Redesigning a nanobody against the bacterial protein ApaG

The target was ApaG: MKALFSHALTTGPVTVRVSVSYLPEQSEPQRGRWFWAYHVRIENEGDQPVQLLTRRWIITDARGARHSVEGEGVVGEQPVIQPGASYDYVSGCPLATTSGAMQGSYRMVGADGVTFDVAIPHFALIAPAVET

The starting binder was a 124-residue nanobody: QVQLVESVGGLVQPGDSLRLSCAASGPTSRIFLMAWFRQVPGKEREFVSHIITSDMIFYADSVEGRFTISRDSAKRTVYLQMNTLAPEDTAAYYCAAEEGSIGSIENPSSYDSWGQGTLVTVSS

The two are predicted to dock like this:
């Protein structure tokens, strides 16, 4: 599976790649709502399986307000990613401002039962300028 | 309720091209992404491709470089251009849509709506 990813960050054997796109049809600018989709690819370049246990996101808007989102898994799954394999998912982020940013981490567990954190690259959420 | 209707498939020769379309109707503004799957008799449905926007498209390894997914500007129809077809591409092709936020791209259970399927046969 091939995709163009503008953001990537490697932690140990795991690389996290992110692509982000503004969704005008899911947005309501007249009501102060802007919406982005982000596609995450998690690659395991190690020789042992890893499993994603939890996610943590830090979401910042243009006014500097920060919100944390934490939970088990991603999109209802705790995928086991085999050596040399990857896992892909898509999710969305609404903001009350035309711009902001996301960053975060995943808590993973290796075959030895030891947990470790994998960083998610920081990426901007930017809505296109509105023509008037 | 979103409804999906695939175009008629066909019987083609190895090396030929074929273009499938999938028309969506109903509350289509709720569609987050659209995808193509295929199923060989006796096997489970296999992910082929998905599209969210023209800049957010993914393909299964087995079709990358040969197949192209696209959609019209109204986002009511998605297309699958299949080039360099081979006998292993013979399958029933299904259009699928995911509403709301999310999901594992390759998992069929992540998709809310499905077409009835259309048969593509590649023969010698």
């Amino acid at each position: 599976m091939k995709a163009l990813f503008s953001h990537a960050l490697t932690t140990g054997p795991v690389t996290v790649r992110v692509s982000v796109s503004y969704l005008p049809e899911q947005s309501e600018p007249q009501r102060g709502r802007w919406f982005w989709a982000y596609h995450v690819r998690i690659e395991n370049e190690g020789d042992q399986p890893v499993q994603l246990l939890t996610r943590r996101w830090i979401i910042t808007d243009a006014r500097g307000a920060r919100h944390s989102v934490e939970g088990e898994g991603v999109v209802g799954e705790q995928p086991v990613i085999q050596p040399g394999a990857s896992y892909d998912y898509v999710s969305g982020c609404p903001l009350a401002t035309t711009s902001g940013a996301m960053q975060g981490s995943y808590r993973m567990v290796g075959a030895d039962g030891v947990t470790f954190d994998v960083a998610i690259p920081h990426f901007a959420l930017i809505a296109p300028a509105v023509e008037t | 309720q979103v409804q999906l209707v695939e175009s008629v498939g066909g019987l083609v020769q190895p090396g030929d091209s074929l273009r499938l379309s999938c028309a969506a109707s109903g509350p289509t503004s709720r569609i987050f992404l659209m995808a193509w799957f295929r199923q060989v008799p006796g096997k489970e449905r296999e992910f082929v491709s998905h599209i969210i926007t023209s800049d957010m498209i993914f393909y299964a390894d087995s079709v990358e470089g040969r197949f192209t997914i696209s959609r019209d500007s109204a986002k009511r129809t998605v297309y699958l251009q299949m080039n360099t077809l081979a006998p292993e591409d013979t399958a029933a092709y299904y259009c699928a849509a995911e509403e709301g936020s999310i999901g594992s791209i390759e998992n069929p259970s992540s998709y809310d709506s499905w077409g009835q399927g259309t048969l593509v046969t590649v023969s010698s």

The site centered on ApaG's beta strands, where hydrophobic Phe35, Ala37 and Val90, together with Leu23 from a loop, lay near polar Ser21, His39 and Asp88. All three of the nanobody's binding loops, CDR1 to CDR3, touched this site. The structures and binding changes described here were computational predictions, not experimental observations.

Each candidate was made from the best design so far, called the working design, and compared with it. Mutations were always in the binder, and residues are numbered sequentially along each chain, not by an antibody scheme.

1. Ile105 to Asn changed a CDR3 residue that lay against the target's His39, Asp88, Tyr89 and Val90. As a result, predicted affinity decreased, and the mutation was dropped. No reliable pose emerged, but a polar amide probably made a poor substitute for a hydrocarbon side chain in this patch.

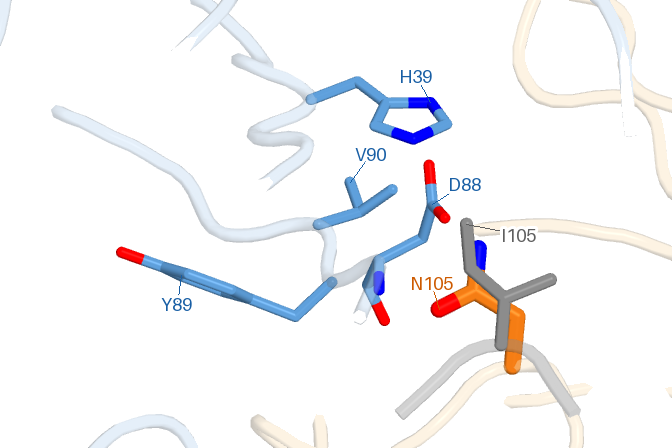
Ile105 to Asn, laid onto the earlier pose, with the old side chain gray, the new one orange and target His39, Asp88, Tyr89 and Val90 blue. In every panel, a dashed line is a polar contact in that particular model; the text counts only contacts that most of the models share.

2. Met56 to Asn and Phe58 to Val came together in CDR2. The methionine had touched target Ser19, Val20, Ser21, Ala37 and His39, and the phenylalanine Met1, His39 and Asp88. This candidate was a weaker predicted hit than the working design and was set aside. Its placement was uncertain; shortening either side chain could have cost packing.

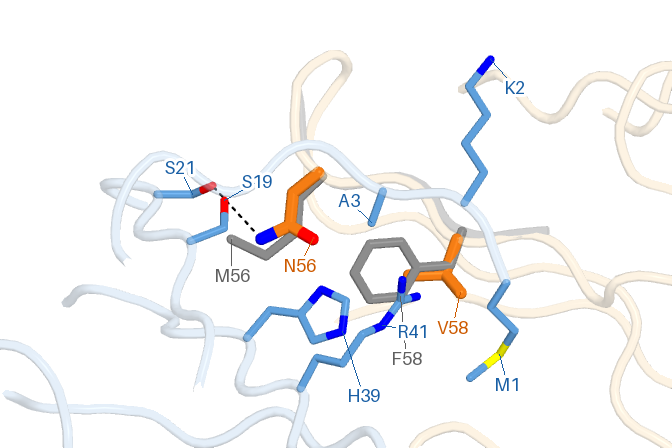
Met56 to Asn and Phe58 to Val, near target Met1, Ser19, Ser21 and His39.

3. His50 to Val altered a CDR2 residue that only grazed target His39 and Val90, while Ile105 to Val trimmed the side chain lying on target His39 and Asp88 through Val90. The pair appeared to impair modelled binding and was not kept. With no dependable pose and two simultaneous changes, neither mutation could be blamed alone.

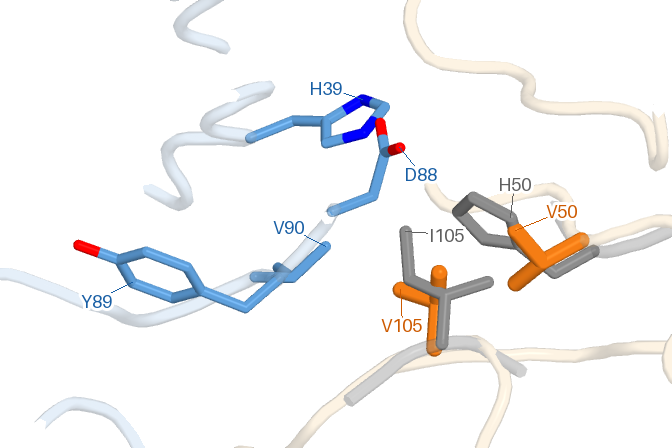
Ile105 to Val and His50 to Val, with target His39, Asp88, Tyr89 and Val90.

4. Phe32 to Ala removed a CDR1 ring that covered target Leu23, Phe35, Ala37 and Val90. The thing to know about this mutation is that it weakened the predicted interaction, so Phe32 stayed. The complex could not be modelled with confidence, but a methyl group was probably too small to cover that hydrophobic patch.

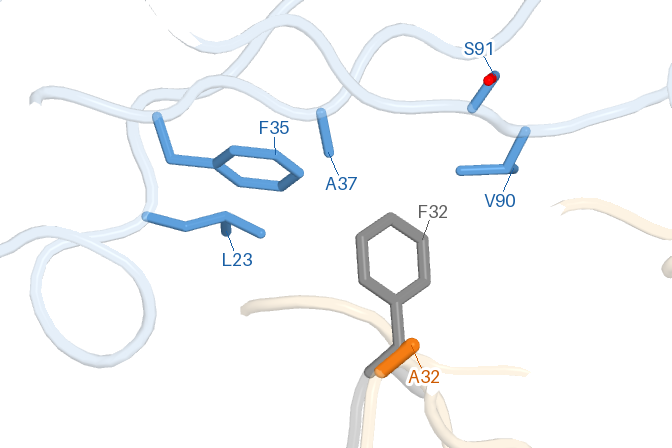
Phe32 to Ala, laid onto the earlier pose, with target Leu23, Phe35, Ala37 and Val90.

5. Gly103 to Val added a side chain where CDR3 made only a backbone-to-backbone hydrogen bond with target Val90. As a result, predicted affinity increased, and this became the working design. Val103 kept the bond and also packed against Val90, while binder Ser104 gained hydrogen bonds to target Glu77 and Tyr87. Valine favors an extended backbone, so it may have steadied the loop along the target strand.

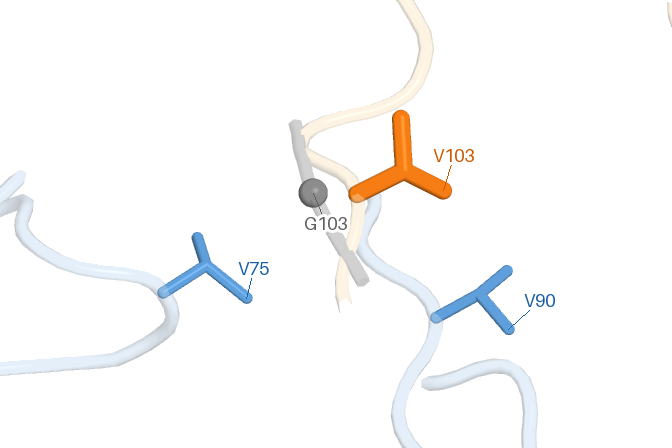
Gly103 to Val, with target Val75 and Val90.

6. Met56 to Ser shortened a side chain that spanned target Ser19 through Ser21 and Ala37 through His39. The binder with serine was a weaker predicted hit than the working design and was discarded. Ser56 merely brushed target Ser21, and binder Thr53 lost its hydrogen bond to that residue. Apparently nothing made up for the missing packing in this setting.

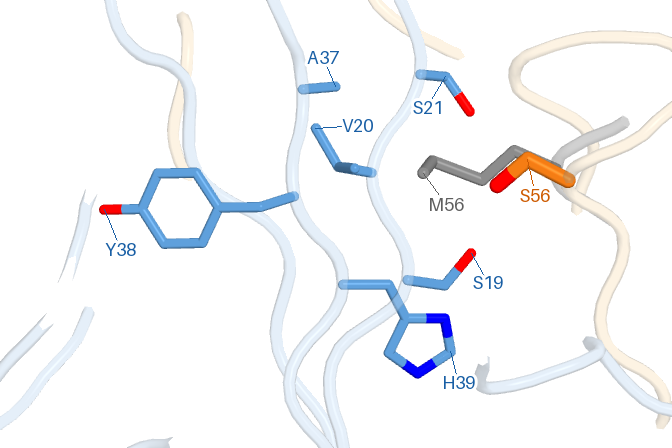
Met56 to Ser, with target Ser19 through Ser21 and Ala37 through His39.

7. Ile105 to Val, this time alone, took one carbon from the residue touching target His39, Asp88, Tyr89 and Val90. It appeared to improve modelled binding greatly and was carried forward. Val105 rested on just Asp88 and Tyr89, and its backbone hydrogen-bonded to that of Asp88. The smaller side chain may have let CDR3 settle more comfortably against the strand. Candidate 3 had therefore probably suffered from His50 to Val, or from lacking Val103.

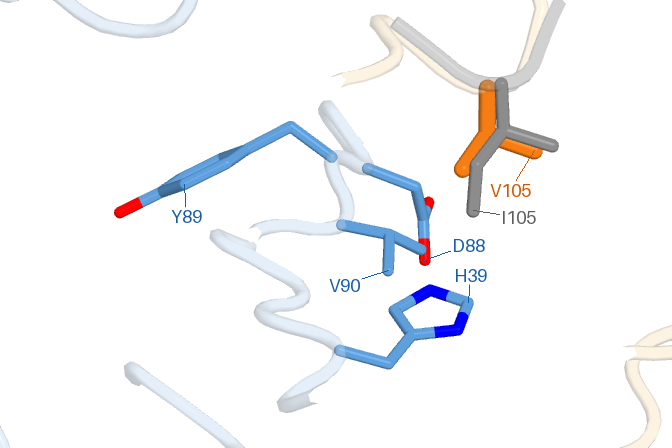
Ile105 to Val, with target His39, Asp88, Tyr89 and Val90.

8. Ser54 to Asn changed a CDR2 residue with no stable target contact, and Ile102 to Glu a CDR3 residue touching target Val75. Together they strengthened the predicted interaction, and both were kept. Glu102 still met Val75 and added packing and a hydrogen bond with target Ser91, while Asn54 found no regular partner. Binder Arg71 gained a salt bridge to target Glu25, although binder Thr53 and Met56 lost contacts along target Ser19 through Ser21. The new polar interactions plausibly outweighed those losses.

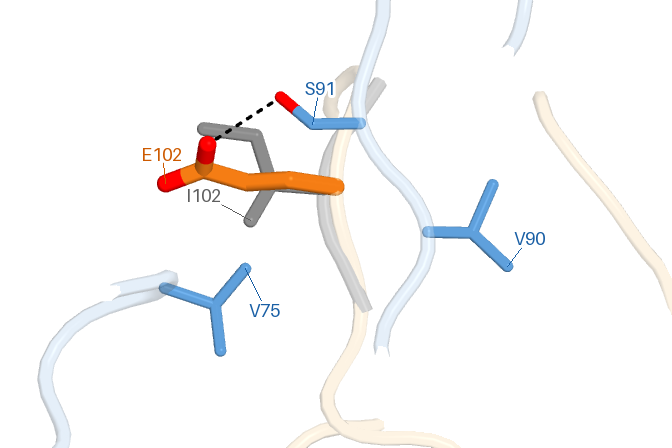
Ile102 to Glu, with target Val75, Val90 and Ser91.

9. Glu102 to Ile and Val105 to Ile restored two starting residues. The glutamate had engaged target Val75 and Ser91, and the valine Asp88 and Tyr89. As a result of the pair, predicted affinity decreased sharply, and neither was kept. Ile102 lost the Ser91 contacts, while Ile105 again reached target His39 and Val90. The backbone bond to Asp88 survived, suggesting that valine's earlier advantage involved side-chain fit as well as that bond.

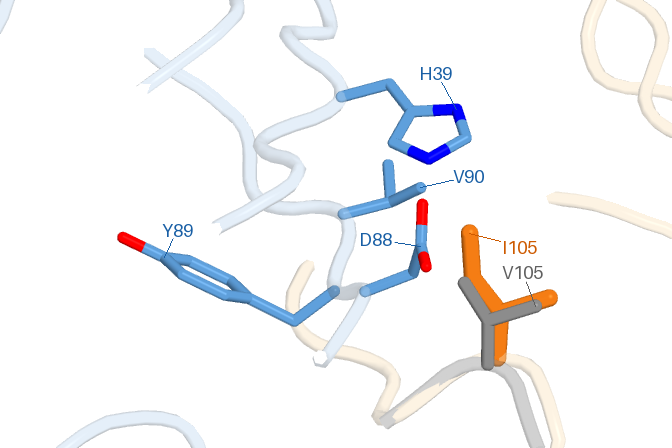
Val105 to Ile, with target His39, Asp88, Tyr89 and Val90.

10. Glu106 to Gly removed a CDR3 side chain that had no lasting contact with ApaG. This candidate was a comparable predicted hit to the working design, which stayed unchanged. Glycine found no partner either, and although binder Met56 regained target Val20, position 106 seemed to contribute little.

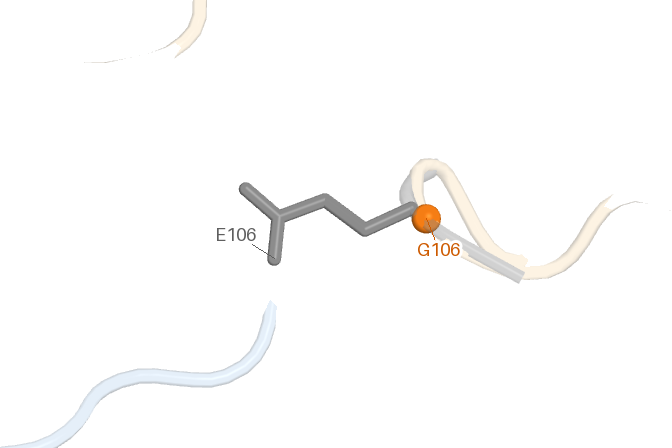
Glu106 to Gly, with no target residue close enough to be drawn.

11. Ser101 to Asn altered a CDR3 residue whose backbone hydrogen-bonded to that of target Gly92. It appeared to have essentially no effect on modelled binding and was not adopted. Asn101 kept the bond and touched target Phe35, and binder Met56 reached target Ser19. The backbone bond, available to either residue, was probably what counted here.

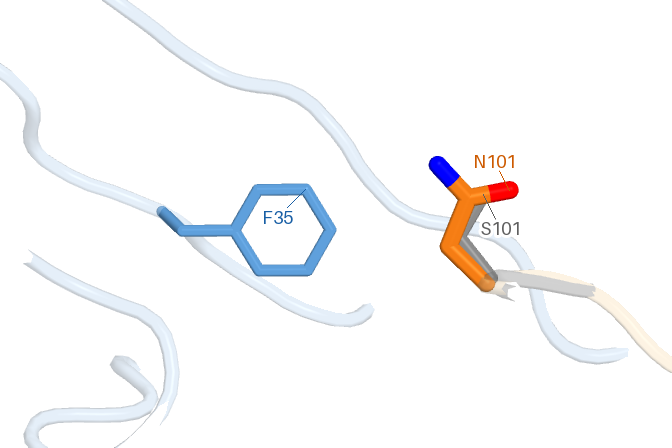
Ser101 to Asn, with target Phe35.

12. Met56 to Leu was paired with Glu102 to Thr. The methionine had lain on target Ser21 and Ala37 through His39, and the glutamate on Val75 and Ser91. The point about this pair is that it left the predicted interaction much the same, so the working design stood. Leu56 touched target Ser19, Ser21 and Ala37; Thr102 kept the packing but lost the Ser91 hydrogen bond. Binder Thr53 gained packing and a hydrogen bond with Ser21, perhaps balancing the losses.

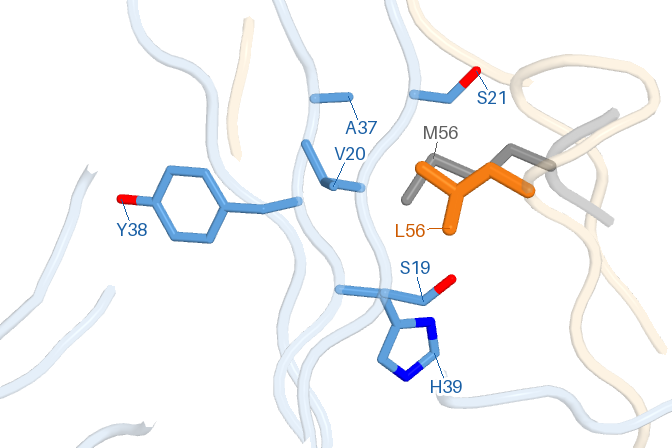
Met56 to Leu, with target Ser19 through Ser21 and Ala37 through His39.

13. Ser101 to Met put a long side chain on the residue whose backbone paired with target Gly92. Predicted affinity held, and serine was retained. Met101 preserved that pairing and reached target Phe35, and binder Met56 gained target Ser19 and Val20. However, binder Ile52 left target Leu23, and binder Glu102 lost its bond to target Ser91, so the changes may have cancelled.

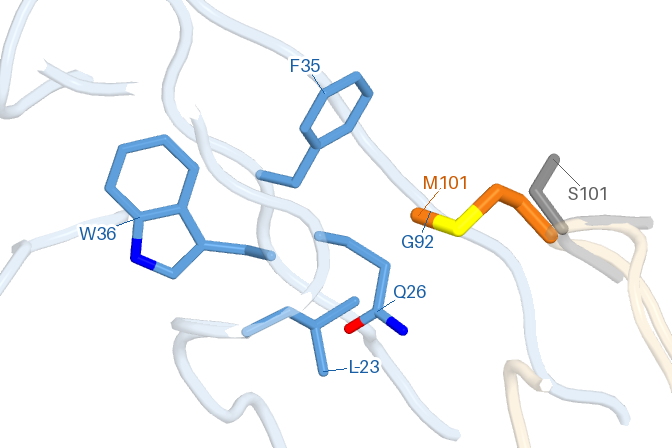
Ser101 to Met, with target Leu23, Phe35 and Gly92.

14. Phe32 to Arg and Phe58 to Lys exchanged two rings for positive charges. The first had covered target Leu23, Ala37 and Val90, the second Met1 and His39. This binder was a far weaker predicted hit than the working design and was rejected. Arg32 touched only target Leu23 and Phe35, while Lys58 formed a salt bridge with target Asp88 but sat near the target's positive Arg41. Losses elsewhere included binder Arg71's salt bridge. Poorer hydrophobic coverage and charge repulsion could both have contributed.

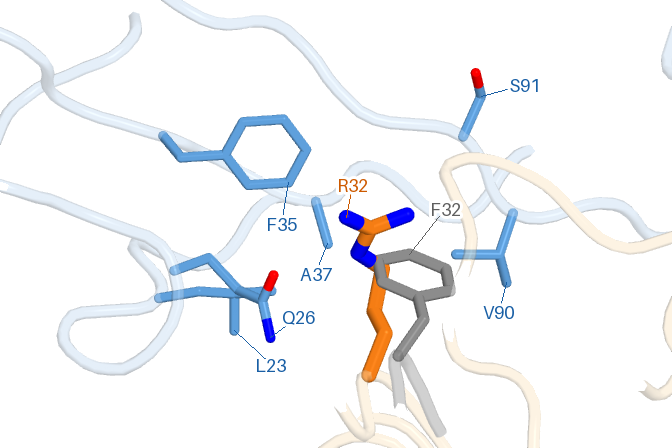
Phe32 to Arg, with target Leu23, Phe35, Ala37 and Val90.

15. Phe58 to Gln replaced the ring on target Met1 and His39, and Ser104 to Asp replaced the residue hydrogen-bonded to target Glu77 and Tyr87. The combination appeared to impair modelled binding severely and was dropped. Gln58 hydrogen-bonded to target His39 and Asp88. Asp104 kept a bond to Tyr87 but brought a negative charge beside Glu77. That repulsion, the missing ring, or both probably outweighed the new bonds.

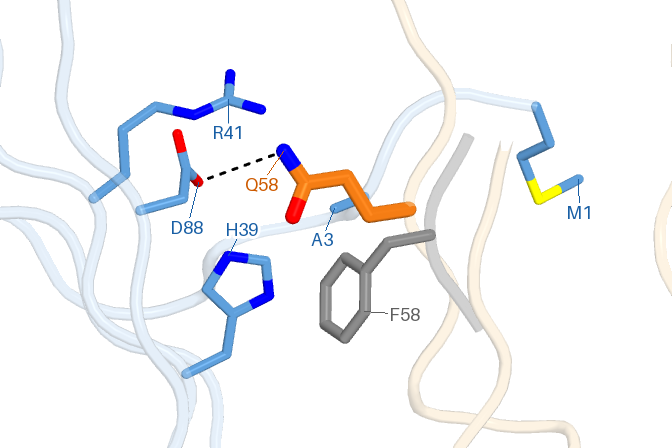
Phe58 to Gln, with target Met1, Ala3, His39, Arg41 and Asp88.

16. Ile52 to Leu accompanied Met56 to Ser in CDR2. The isoleucine had touched target Leu23 and Val90, and the methionine Ser21 and Ala37 through His39. The thing to know about these mutations is that they strengthened the predicted interaction, and both entered the working design. Leu52 kept only Leu23, Ser56 hydrogen-bonded to Ser21, and binder Thr53 settled against target Glu25 and Gln26, hydrogen-bonding to the latter. CDR2 seemed to have reseated. Since Ser56 alone had fared worse in candidate 6, its effect probably depended on Leu52 or on the mutations adopted in between.

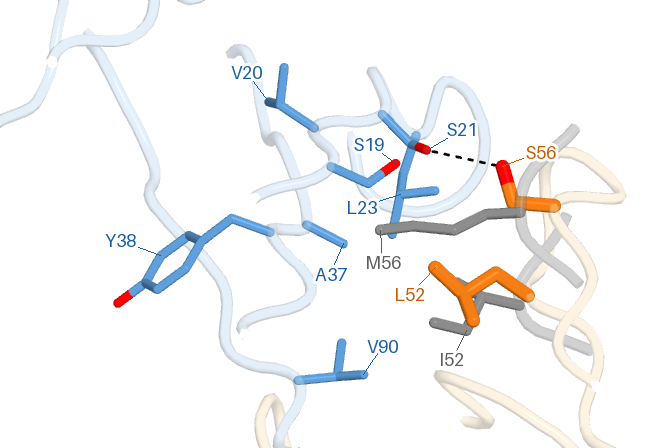
Met56 to Ser and Ile52 to Leu, with target Ser21, Leu23, Ala37 and Val90.

17. Asn54 to Thr changed a residue that by now hydrogen-bonded to target Ser21 and leaned on target Leu23. As a result, predicted affinity decreased, and asparagine stayed. Thr54 made no stable contact, and binder Thr53 lost its hold on target Glu25 and Gln26. The asparagine had probably helped anchor this stretch of CDR2.

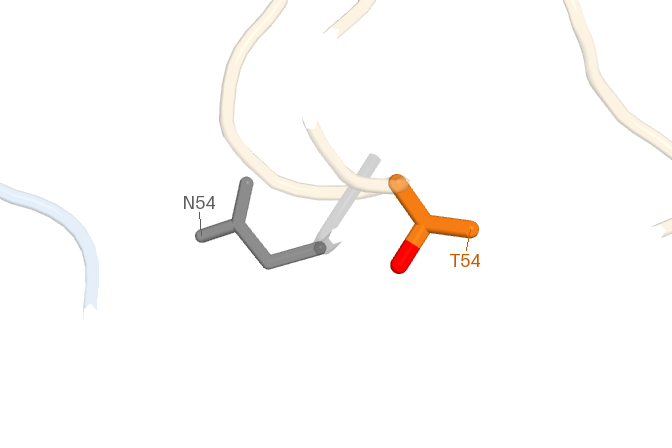
Asn54 to Thr, with the old binder laid onto the new pose and no target residue close enough to be drawn.

18. Ser101 to Thr came with Glu106 to Gly. The serine's backbone had bonded to target Gly92, and the glutamate now lay near the target's similarly charged Asp88. This candidate was a comparable predicted hit to the working design and did not replace it. Thr101 kept the bond and touched target Phe35, while Gly106 only skimmed Asp88. Binder Phe58 gained target Phe5, but binder Asn54 lost its bond to target Ser21, perhaps offsetting any relief of repulsion.

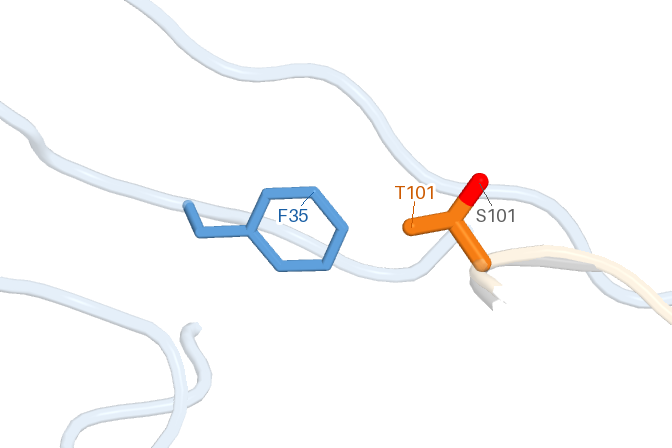
Ser101 to Thr, with target Phe35.

Candidate 16 was the best design overall, with a confidently modelled interface and far better predicted binding than the start. It carried Ile52 to Leu, Ser54 to Asn, Met56 to Ser, Ile102 to Glu, Gly103 to Val and Ile105 to Val.

Its sequence was: QVQLVESVGGLVQPGDSLRLSCAASGPTSRIFLMAWFRQVPGKEREFVSHILTNDSIFYADSVEGRFTISRDSAKRTVYLQMNTLAPEDTAAYYCAAEEGSEVSVENPSSYDSWGQGTLVTVSS

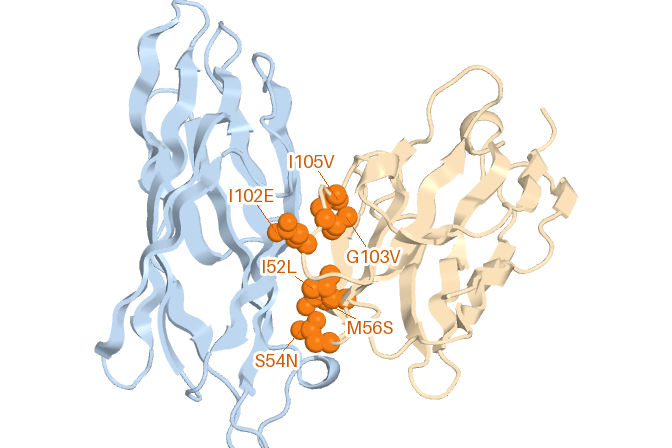
The whole final complex, with the target pale blue, the binder pale orange and the side chains that differ from the start as orange spheres.

Against ApaG, the predictions favored a CDR3 running along the target's backbone, with binder positions 101, 103 and 105 hydrogen-bonded to target Gly92, Val90 and Asp88. Compact, branched valine suited both 103 and 105. Alongside them, binder Glu102 bonded to target Ser91, and a neutral serine at 104 to target Glu77 and Tyr87. Positions 101 and 106 tolerated every substitution tried.

The predictions also favored keeping aromatic rings at binder position 32, over the hydrophobic patch around target Leu23 and Val90, and at 58, against target His39. In CDR2, Leu52 with polar Thr53, Asn54 and Ser56 appeared to work as a set, facing target Ser21, Leu23, Glu25 and Gln26. The changes they disfavored were alanine at 32, asparagine or a return to isoleucine at 105, threonine at 54, and serine at 56 without its supporting changes. On the less direct evidence of paired mutations, they also argued against replacing His50, putting positive charges at 32 and 58, or placing an acid at 104 beside target Glu77.